# Fitting a helical minibinder to a SprT-like protease

The site on this SprT-like protease posed a mixed chemical problem. It offered aromatic and aliphatic side chains, acidic groups, and a loop with exposed backbone. A binder had to cover the nonpolar surfaces while compensating any polar groups that it cut off from water.

The target sequence was: MNLIRAERLARSLMWEYGLIPNGWDFAWNRQVGVFGLCHYERYTIYLSKVLTPQLTVAQTENIIRHEIAHALVGPSHGHDEVWRHQARLIGCTGNTTEAYKAVVKPKWQAKCPVGNHLVGRPRHRRVLKNSPVCSKHRRPVTWASLIGE

The starting minibinder, 71 residues long, was: MKFSKKQIEYIIALYFLKKKGKRLAKLYKAGKFTEKDEKELRSVKKRQRKVKRKLRKEGLLPIANFIVSIQ

The two are predicted to dock like this:
């Protein structure tokens, strides 16, 4: 979904459910592991700037409503029946977003130097800690850039 | 249930901030939301977060939200 349209949709829904006048805001983050986040301490709903472009309008709306349901019920609920009830009231269609398919384009490849098997494909080398090793061969990984090669 | 003078002041502040928020939401829905209203909204949001943080730190935010909701 286009990011300008997604932000406009998120803010429109957050106004509809009374979050904006109650101190809530919308922001982008660069998360690659989650589609959306409800941050109770910051009073902020985040969407992933990385993942949202890969989603349909319907998928993006469902994620926004999912996070709004969290904001409405408060921090003590996770995905329990209180949360599920609130989500249904506001038209969230699913329990989870794990079925959504989004590809974070990796920048690096880490392989075992002995077995040549894949250890990881992160965007940043620090994601795999400072010195990842192959668990089978106990060797430090070799790194290759997936960009420009 | 007995509140300190300062705790009462925070609950009263929360009431009026939420009342301002409701008025601003009506202006927004009616298409009458001006630049002045946007400045007021930013102030209301910052002050609400500050008041809510203080009440939460003292364990009073749920009861304060309830008291405000029945006004």
């Amino acid at each position: 979904m286009n990011l300008i349209r997604a932000e406009r949709l998120a803010r429109s829904l957050m106004w509809e459910y009374g979050l904006i006048p109650n101190g809530w805001d919308f922001a982008w983050n660069r998360q690659v592991g989650v589609f959306g986040l409800c941050h109770y301490e910051r009073y902020t709903i985040y969407l992933s700037k990385v993942l949202t472009p890969q989603l349909t309008v319907a998928q993006t709306e469902n994620i926004i409503r999912h996070e709004i349901a969290h904001a409405l019920v408060g921090p003590s609920h996770g995905h329990d029946e209180v949360w599920r009830h609130q989500a249904r009231l506001i038209g969230c269609t699913g329990n989870t977003t794990e079925a959504y398919k989004a590809v974070v384009k990796p920048k690096w490849q880490a392989k075992c130097p002995v077995g040549n098997h894949l250890v990881g494909r992160p965007r940043h080398r620090r994601v795999l800690k400072n010195s990842p090793v192959c668990s089978k061969h106990r060797r430090p990984v070799t790194w290759a850039s997936l960009i420009g090669e | 249930m007995k509140f300190s003078k300062k705790q009462i002041e925070y609950i009263i502040a929360l009431y009026f901030l939420k009342k301002k928020g409701k008025r601003l939401a009506k202006l927004y829905k009616a298409g009458k939301f001006t630049e002045k209203d946007e400045k007021e909204l930013r102030s209301v949001k910052k002050r609400q977060r500050k008041v809510k943080r203080k009440l939460r730190k003292e364990g009073l935010l749920p009861i304060a939200n309830f008291i405000v909701s029945i006004q």

The binder approached mainly through its first two helices. They faced the target's helical Trp15, its loop from Ile20 to Trp24, and its strand residues Asp25 and Tyr43.

All structures and effects on binding described here were computed, and none was measured in a laboratory. Each mutant was compared with the parent sequence, meaning the best design up to that point.

## 1. R49Y

The binder's Arg49, on helix 2, hydrogen-bonded to the target's Gly23 backbone, formed a salt bridge with Asp25 and lay against Tyr43. The mutant carrying R49Y was predicted to underperform the parent sequence by a wide margin. It had no reliable modelled placement. A rigid, neutral phenol probably could not reproduce the reach and hydrogen bonding of arginine.

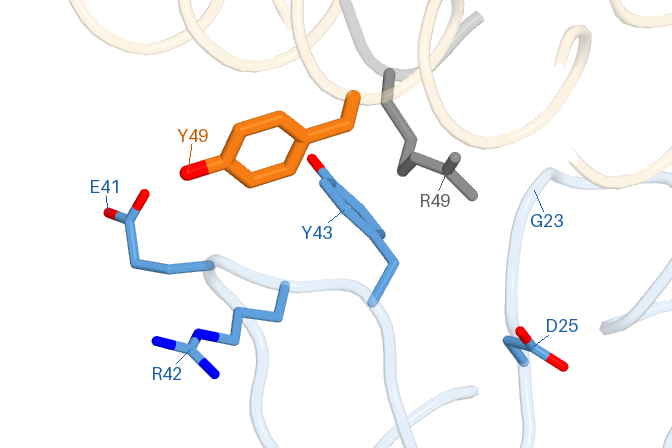
R49Y, with the old side chain in gray, the new one in orange, and target residues Gly23, Asp25, Glu41, Arg42 and Tyr43 in blue. The close-ups each come from a single predicted structure, whose polar contacts are dashed; the text counts only contacts that most of the models share.

## 2. K45M

Lys45, on the binder's helix 2, rested on target Gly23 and paired with the charge of Asp25. With K45M, predicted binding weakened sharply, and the binding geometry became uncertain. Methionine has a similar length but cannot donate a hydrogen bond, which suggested that this position needed a polar tip.

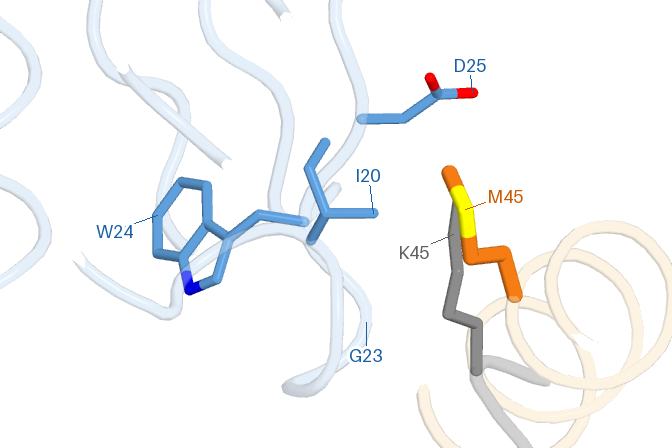
K45M beside target residues Ile20, Gly23, Trp24 and Asp25.

## 3. Y28G

Tyr28, on the binder's helix 1, leaned against target Trp15. For Y28G, the computed verdict on binding was strongly unfavorable. No dependable complex emerged. Glycine removed the ring that had covered the tryptophan, and its flexibility may also have loosened the helix.

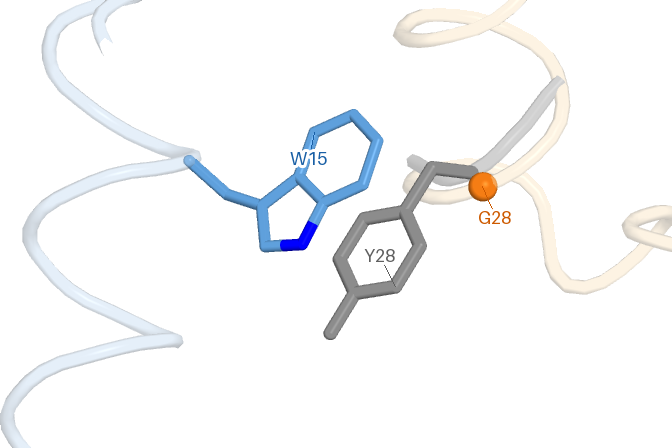
Y28G, overlaid on the parent's pose, with target Trp15.

## 4. Y28I

This substitution exchanged the same binder tyrosine, the partner of target Trp15, for a branched aliphatic residue. With Y28I, the mutant ranked far below the parent sequence in predicted binding. Its contacts could not be assigned with confidence. Hydrophobicity alone seemed insufficient, perhaps because isoleucine lacks the length and flat face of tyrosine.

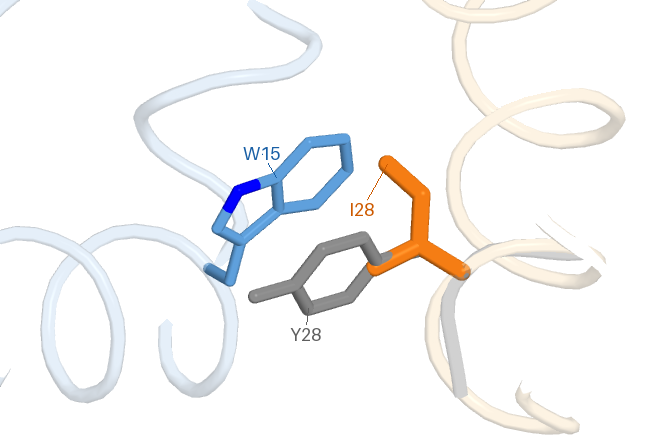
Y28I, superimposed on the parent's pose, with target Trp15.

## 5. G21Y

The binder's Gly21, on helix 1, only grazed the target's Pro21. G21Y was predicted to make the binder much less potent than the parent sequence. The mutant's position on the target was unresolved. Glycine may have left clearance for the target loop that a bulky ring took away.

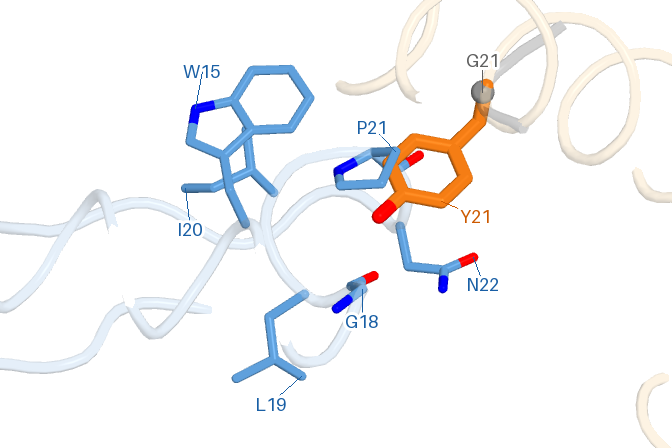
G21Y, laid onto the parent's pose, with target Trp15 and Gly18 through Asn22.

## 6. Y28A

Here the binder's Tyr28 side chain, which lay against target Trp15, was cut back to a methyl group. Y28A was a far weaker predicted binder than the parent sequence, with no trustworthy pose. Alanine favors helices, so flexibility alone was unlikely to explain the losses at this position. Glycine, isoleucine and alanine all pointed toward the missing aromatic contact.

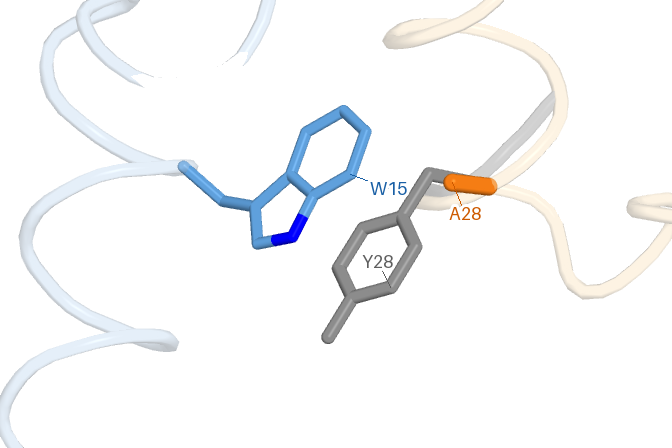
Y28A, placed in the parent's pose, with target Trp15.

## 7. Q48F

Gln48, on the binder's helix 2, hydrogen-bonded to the target's Pro21 backbone and sat against Asn22. The binder carrying Q48F underperformed the parent sequence in modelled binding. Its interface was too uncertain to interpret, although a broad, stiff ring may have fitted poorly against the loop.

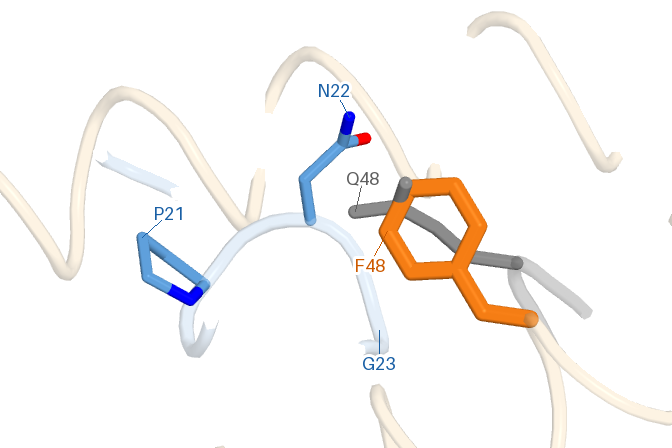
Q48F beside target residues Pro21, Asn22 and Gly23.

## 8. L24G

Leu24, on the binder's helix 1, made only glancing contact with target Trp15. With L24G, computed binding fell steeply, and no well-defined arrangement was found. So marginal a contact did not explain the loss. Leucine may instead have supported the binder's own fold, which glycine would tend to destabilize.

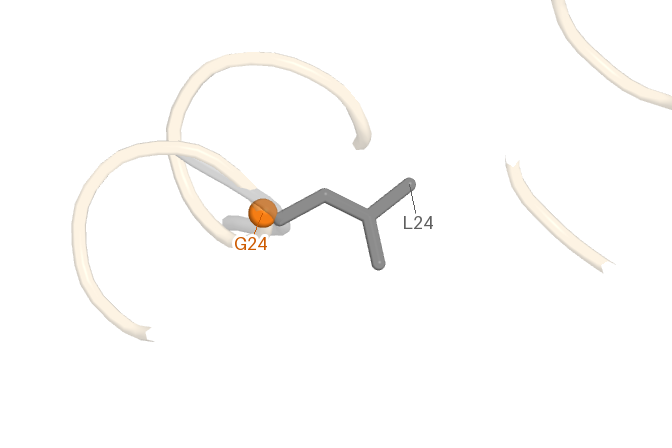
L24G, overlaid on the parent's pose, with no target residue near enough to draw.

## 9. K45I

This mutant replaced binder Lys45, which met target Gly23 and Asp25, with isoleucine. The predicted verdict on K45I was heavily unfavorable, and its placement was unreliable. As with methionine, a nonpolar side chain probably left nearby polar groups without a partner. Branching close to the backbone may have added to the cost.

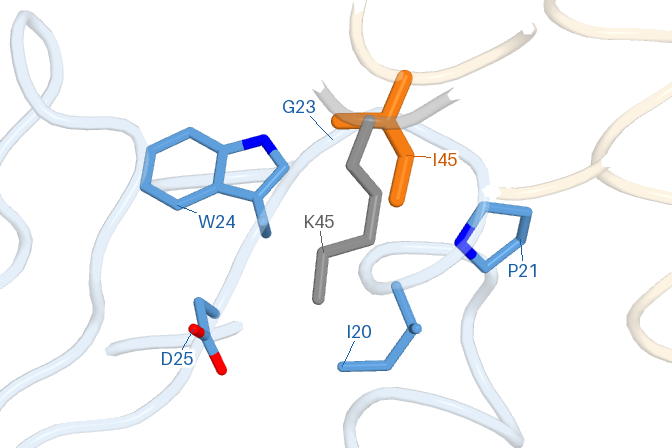
K45I with target residues Ile20, Pro21, Gly23, Trp24 and Asp25.

## 10. R53V

Arg53, on the binder's helix 2, just brushed target Glu41. With R53V, the mutant ranked below the parent sequence as a predicted binder. No secure contacts could be read from it. The loss might reflect weaker attraction to the glutamate, since charges act at a distance, or valine's lower preference for helices.

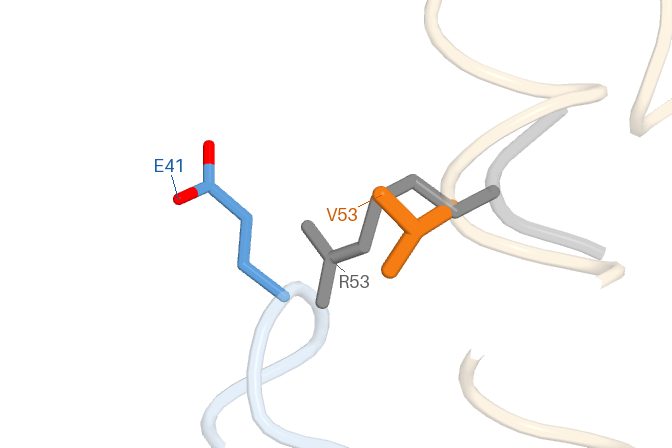
R53V beside target Glu41.

## 11. K45R

Binder Lys45, lying over target Gly23 and salt-bridged to Asp25, was exchanged for the other strongly basic residue. K45R was expected to leave the binder less potent than the parent sequence, though the drop was smaller than with methionine or isoleucine. Its pose remained in doubt. Positive charge was apparently not enough, and the larger guanidinium group may have been hard to accommodate.

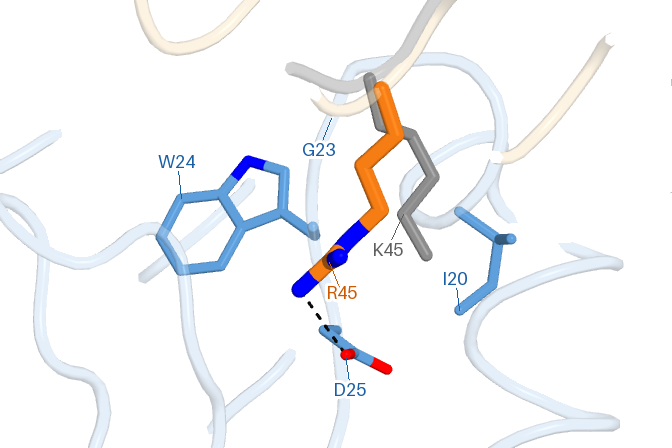
K45R with target residues Ile20, Gly23, Trp24 and Asp25.

## 12. L41E

The binder's Leu41, on helix 2, nestled against target Trp15 and Ile20. L41E was computed to be a much weaker binder than the parent sequence. It yielded no convincing complex. A carboxylate in this nonpolar patch would probably have had to shed water without gaining a compensating partner.

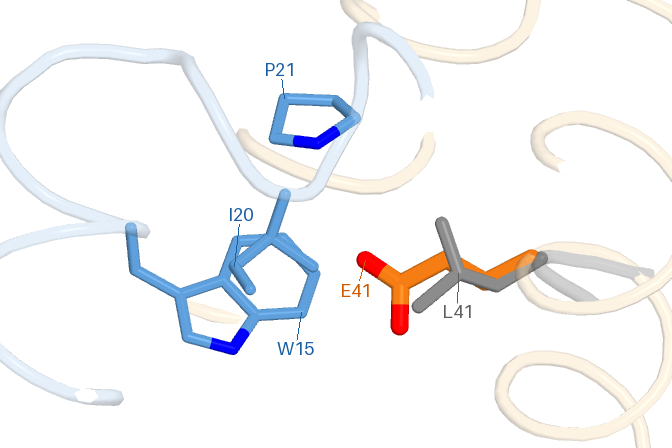
L41E, superimposed on the parent's pose, with target Trp15, Ile20 and Pro21.

## 13. Q48H

Histidine took the place of binder Gln48, which bonded to the target's Pro21 backbone and touched Asn22. The mutant carrying Q48H fell far short of the parent sequence in predicted binding. Its geometry was uncertain. Both a polar and a nonpolar ring had now fared badly here, suggesting a problem of shape.

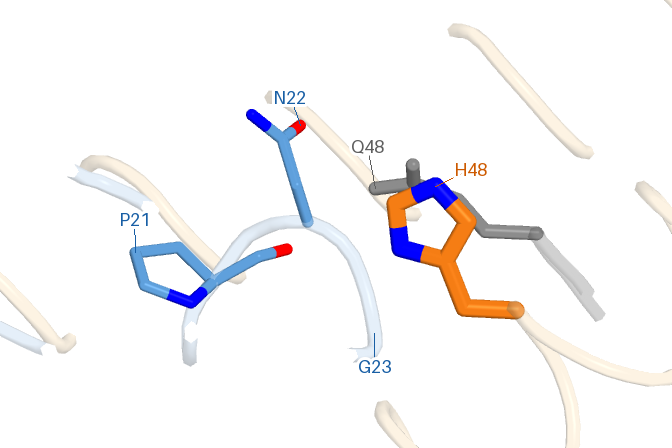
Q48H with target residues Pro21, Asn22 and Gly23.

## 14. Q48M

The same binder glutamine, with its contacts to target Pro21 and Asn22, was changed to methionine. With Q48M, predicted binding improved, and this mutant became the parent sequence.

Met48 lay against target Asn22 and Gly23, without the hydrogen bond to Pro21. That bond was therefore dispensable in the model. A flexible, unbranched side chain could probably follow the loop's contour where the rings could not, and methionine costs less to remove from water than glutamine.

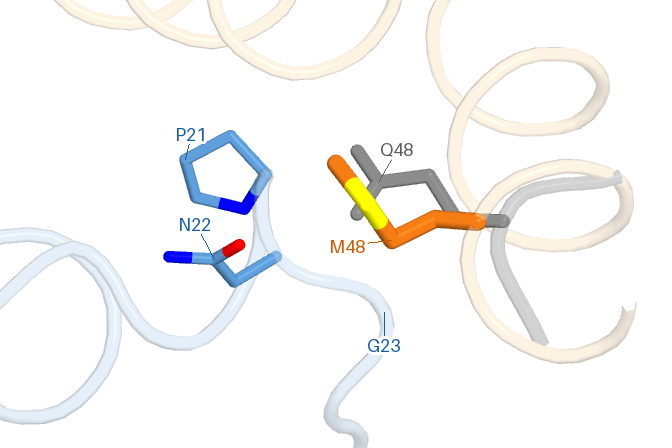
Q48M beside target residues Pro21, Asn22 and Gly23.

## 15. K52M

In the new parent sequence, Lys52 on helix 2 hydrogen-bonded to both the backbone and side chain of target Asn22 and rested against Tyr43. For K52M, the computed verdict on binding was favorable, and the substitution was carried forward with Q48M.

Met52 kept the Tyr43 contact and gave up the bonds to Asn22. Elsewhere, binder Lys18 regained a hydrogen bond to target Asn22 seen in the starting design, binder Ala25 met target Pro21, and binder Leu41 lost touch with target Ile20. Methionine may have suited the aromatic surface better than a charged lysine, although these other shifts could also have contributed.

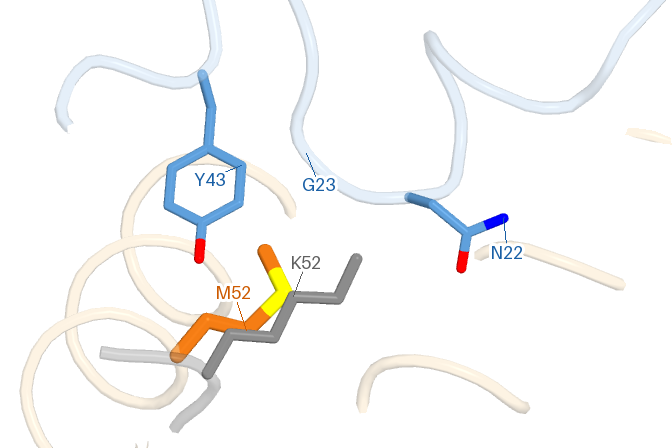
K52M with target residues Asn22, Gly23 and Tyr43.

## 16. K45Q

Binder Lys45 now touched target Ile20 as well as Gly23, and still formed its salt bridge with Asp25. With K45Q, the mutant ranked above the parent sequence in predicted binding, so this substitution was kept alongside both methionines.

Gln45 hydrogen-bonded to the backbone of target Ile20 and Trp24 while staying against Gly23. Binder Leu41 recovered its contact with target Ile20, and binder Arg56 lost a bond to the target's Tyr40 backbone. An amide can both donate and accept hydrogen bonds, which probably matched the exposed backbone well enough to outweigh the salt bridge. This reading also fitted the earlier mutants, since methionine and isoleucine lack a comparable polar group and arginine's side chain only donates.

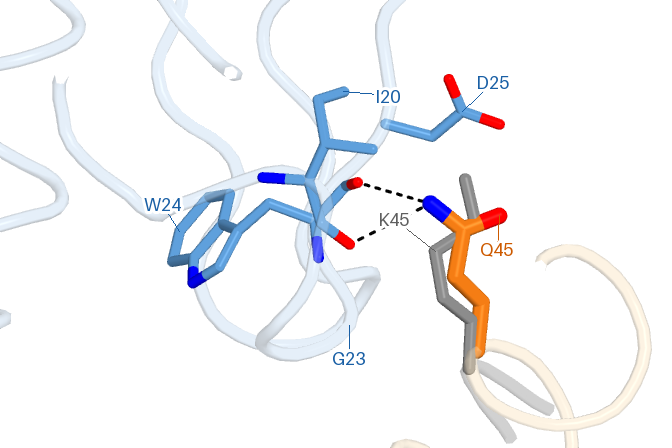
K45Q beside target residues Ile20, Gly23, Trp24 and Asp25.

## 17. R42K

The binder's Arg42, on helix 2, had no persistent contact with the target. R42K was predicted to leave the binder about as potent as the parent sequence, and it was not retained. Lys42 likewise found no lasting partner, which probably explained why the exchange was tolerated. Binder Arg56 picked up a bond to the target's Tyr40 backbone and packing against Tyr43, without evident benefit.

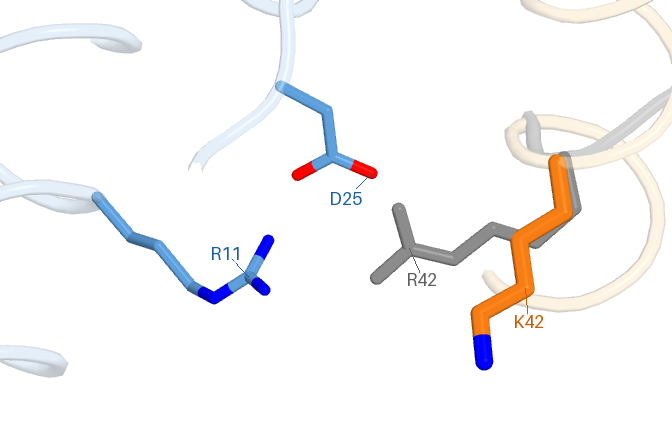
R42K with target residues Arg11 and Asp25.

## What the target asked of a binder

The best design carried K45Q+Q48M+K52M. It ranked far above the starting design in predicted binding, and its interface was modelled with confidence.

Its sequence was: MKFSKKQIEYIIALYFLKKKGKRLAKLYKAGKFTEKDEKELRSVQKRMRKVMRKLRKEGLLPIANFIVSIQ

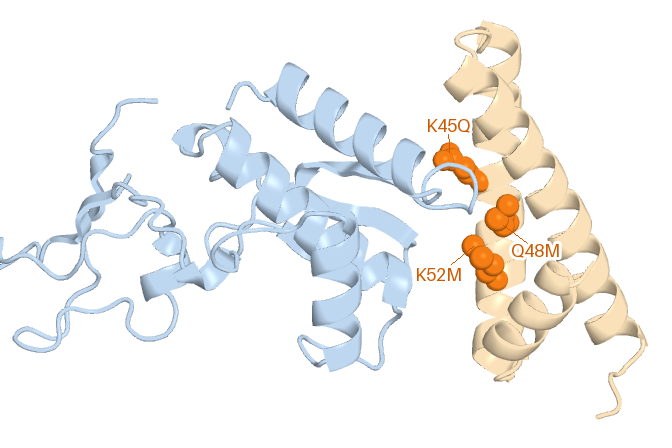
The whole final complex, with the target in pale blue, the binder in pale orange and the side chains of K45Q+Q48M+K52M as orange spheres.

Around target Trp15, the predictions favored a nonpolar cover made of binder Tyr28, Phe33 and Leu41, with the leucine also reaching target Ile20. Along the target loop, they favored an amide at binder position 45 to bond with the backbone, and a flexible nonpolar chain at position 48 against target Asn22.

At target Tyr43, they favored methionine at binder position 52 and arginine at 49. Arg49 still bonded to the target's Gly23 backbone, but the final interface had no salt bridge to Asp25, so pairing with that charge appeared optional. Arginine was also preferred to valine at binder position 53, where it ultimately bonded to the target's Glu41 backbone. Binder Lys18, Ala25, Phe33 and Arg56 made contacts but were never varied, so their importance remained untested.

The predictions disfavored rings at binder positions 21, 48 and 49, removal of the ring at 28, an acid at 41, glycine at 24, and nonpolar residues or arginine at 45. Overall, they favored keeping the target's aromatic residues covered and meeting its loop with slender side chains that either followed its surface or bonded to its backbone.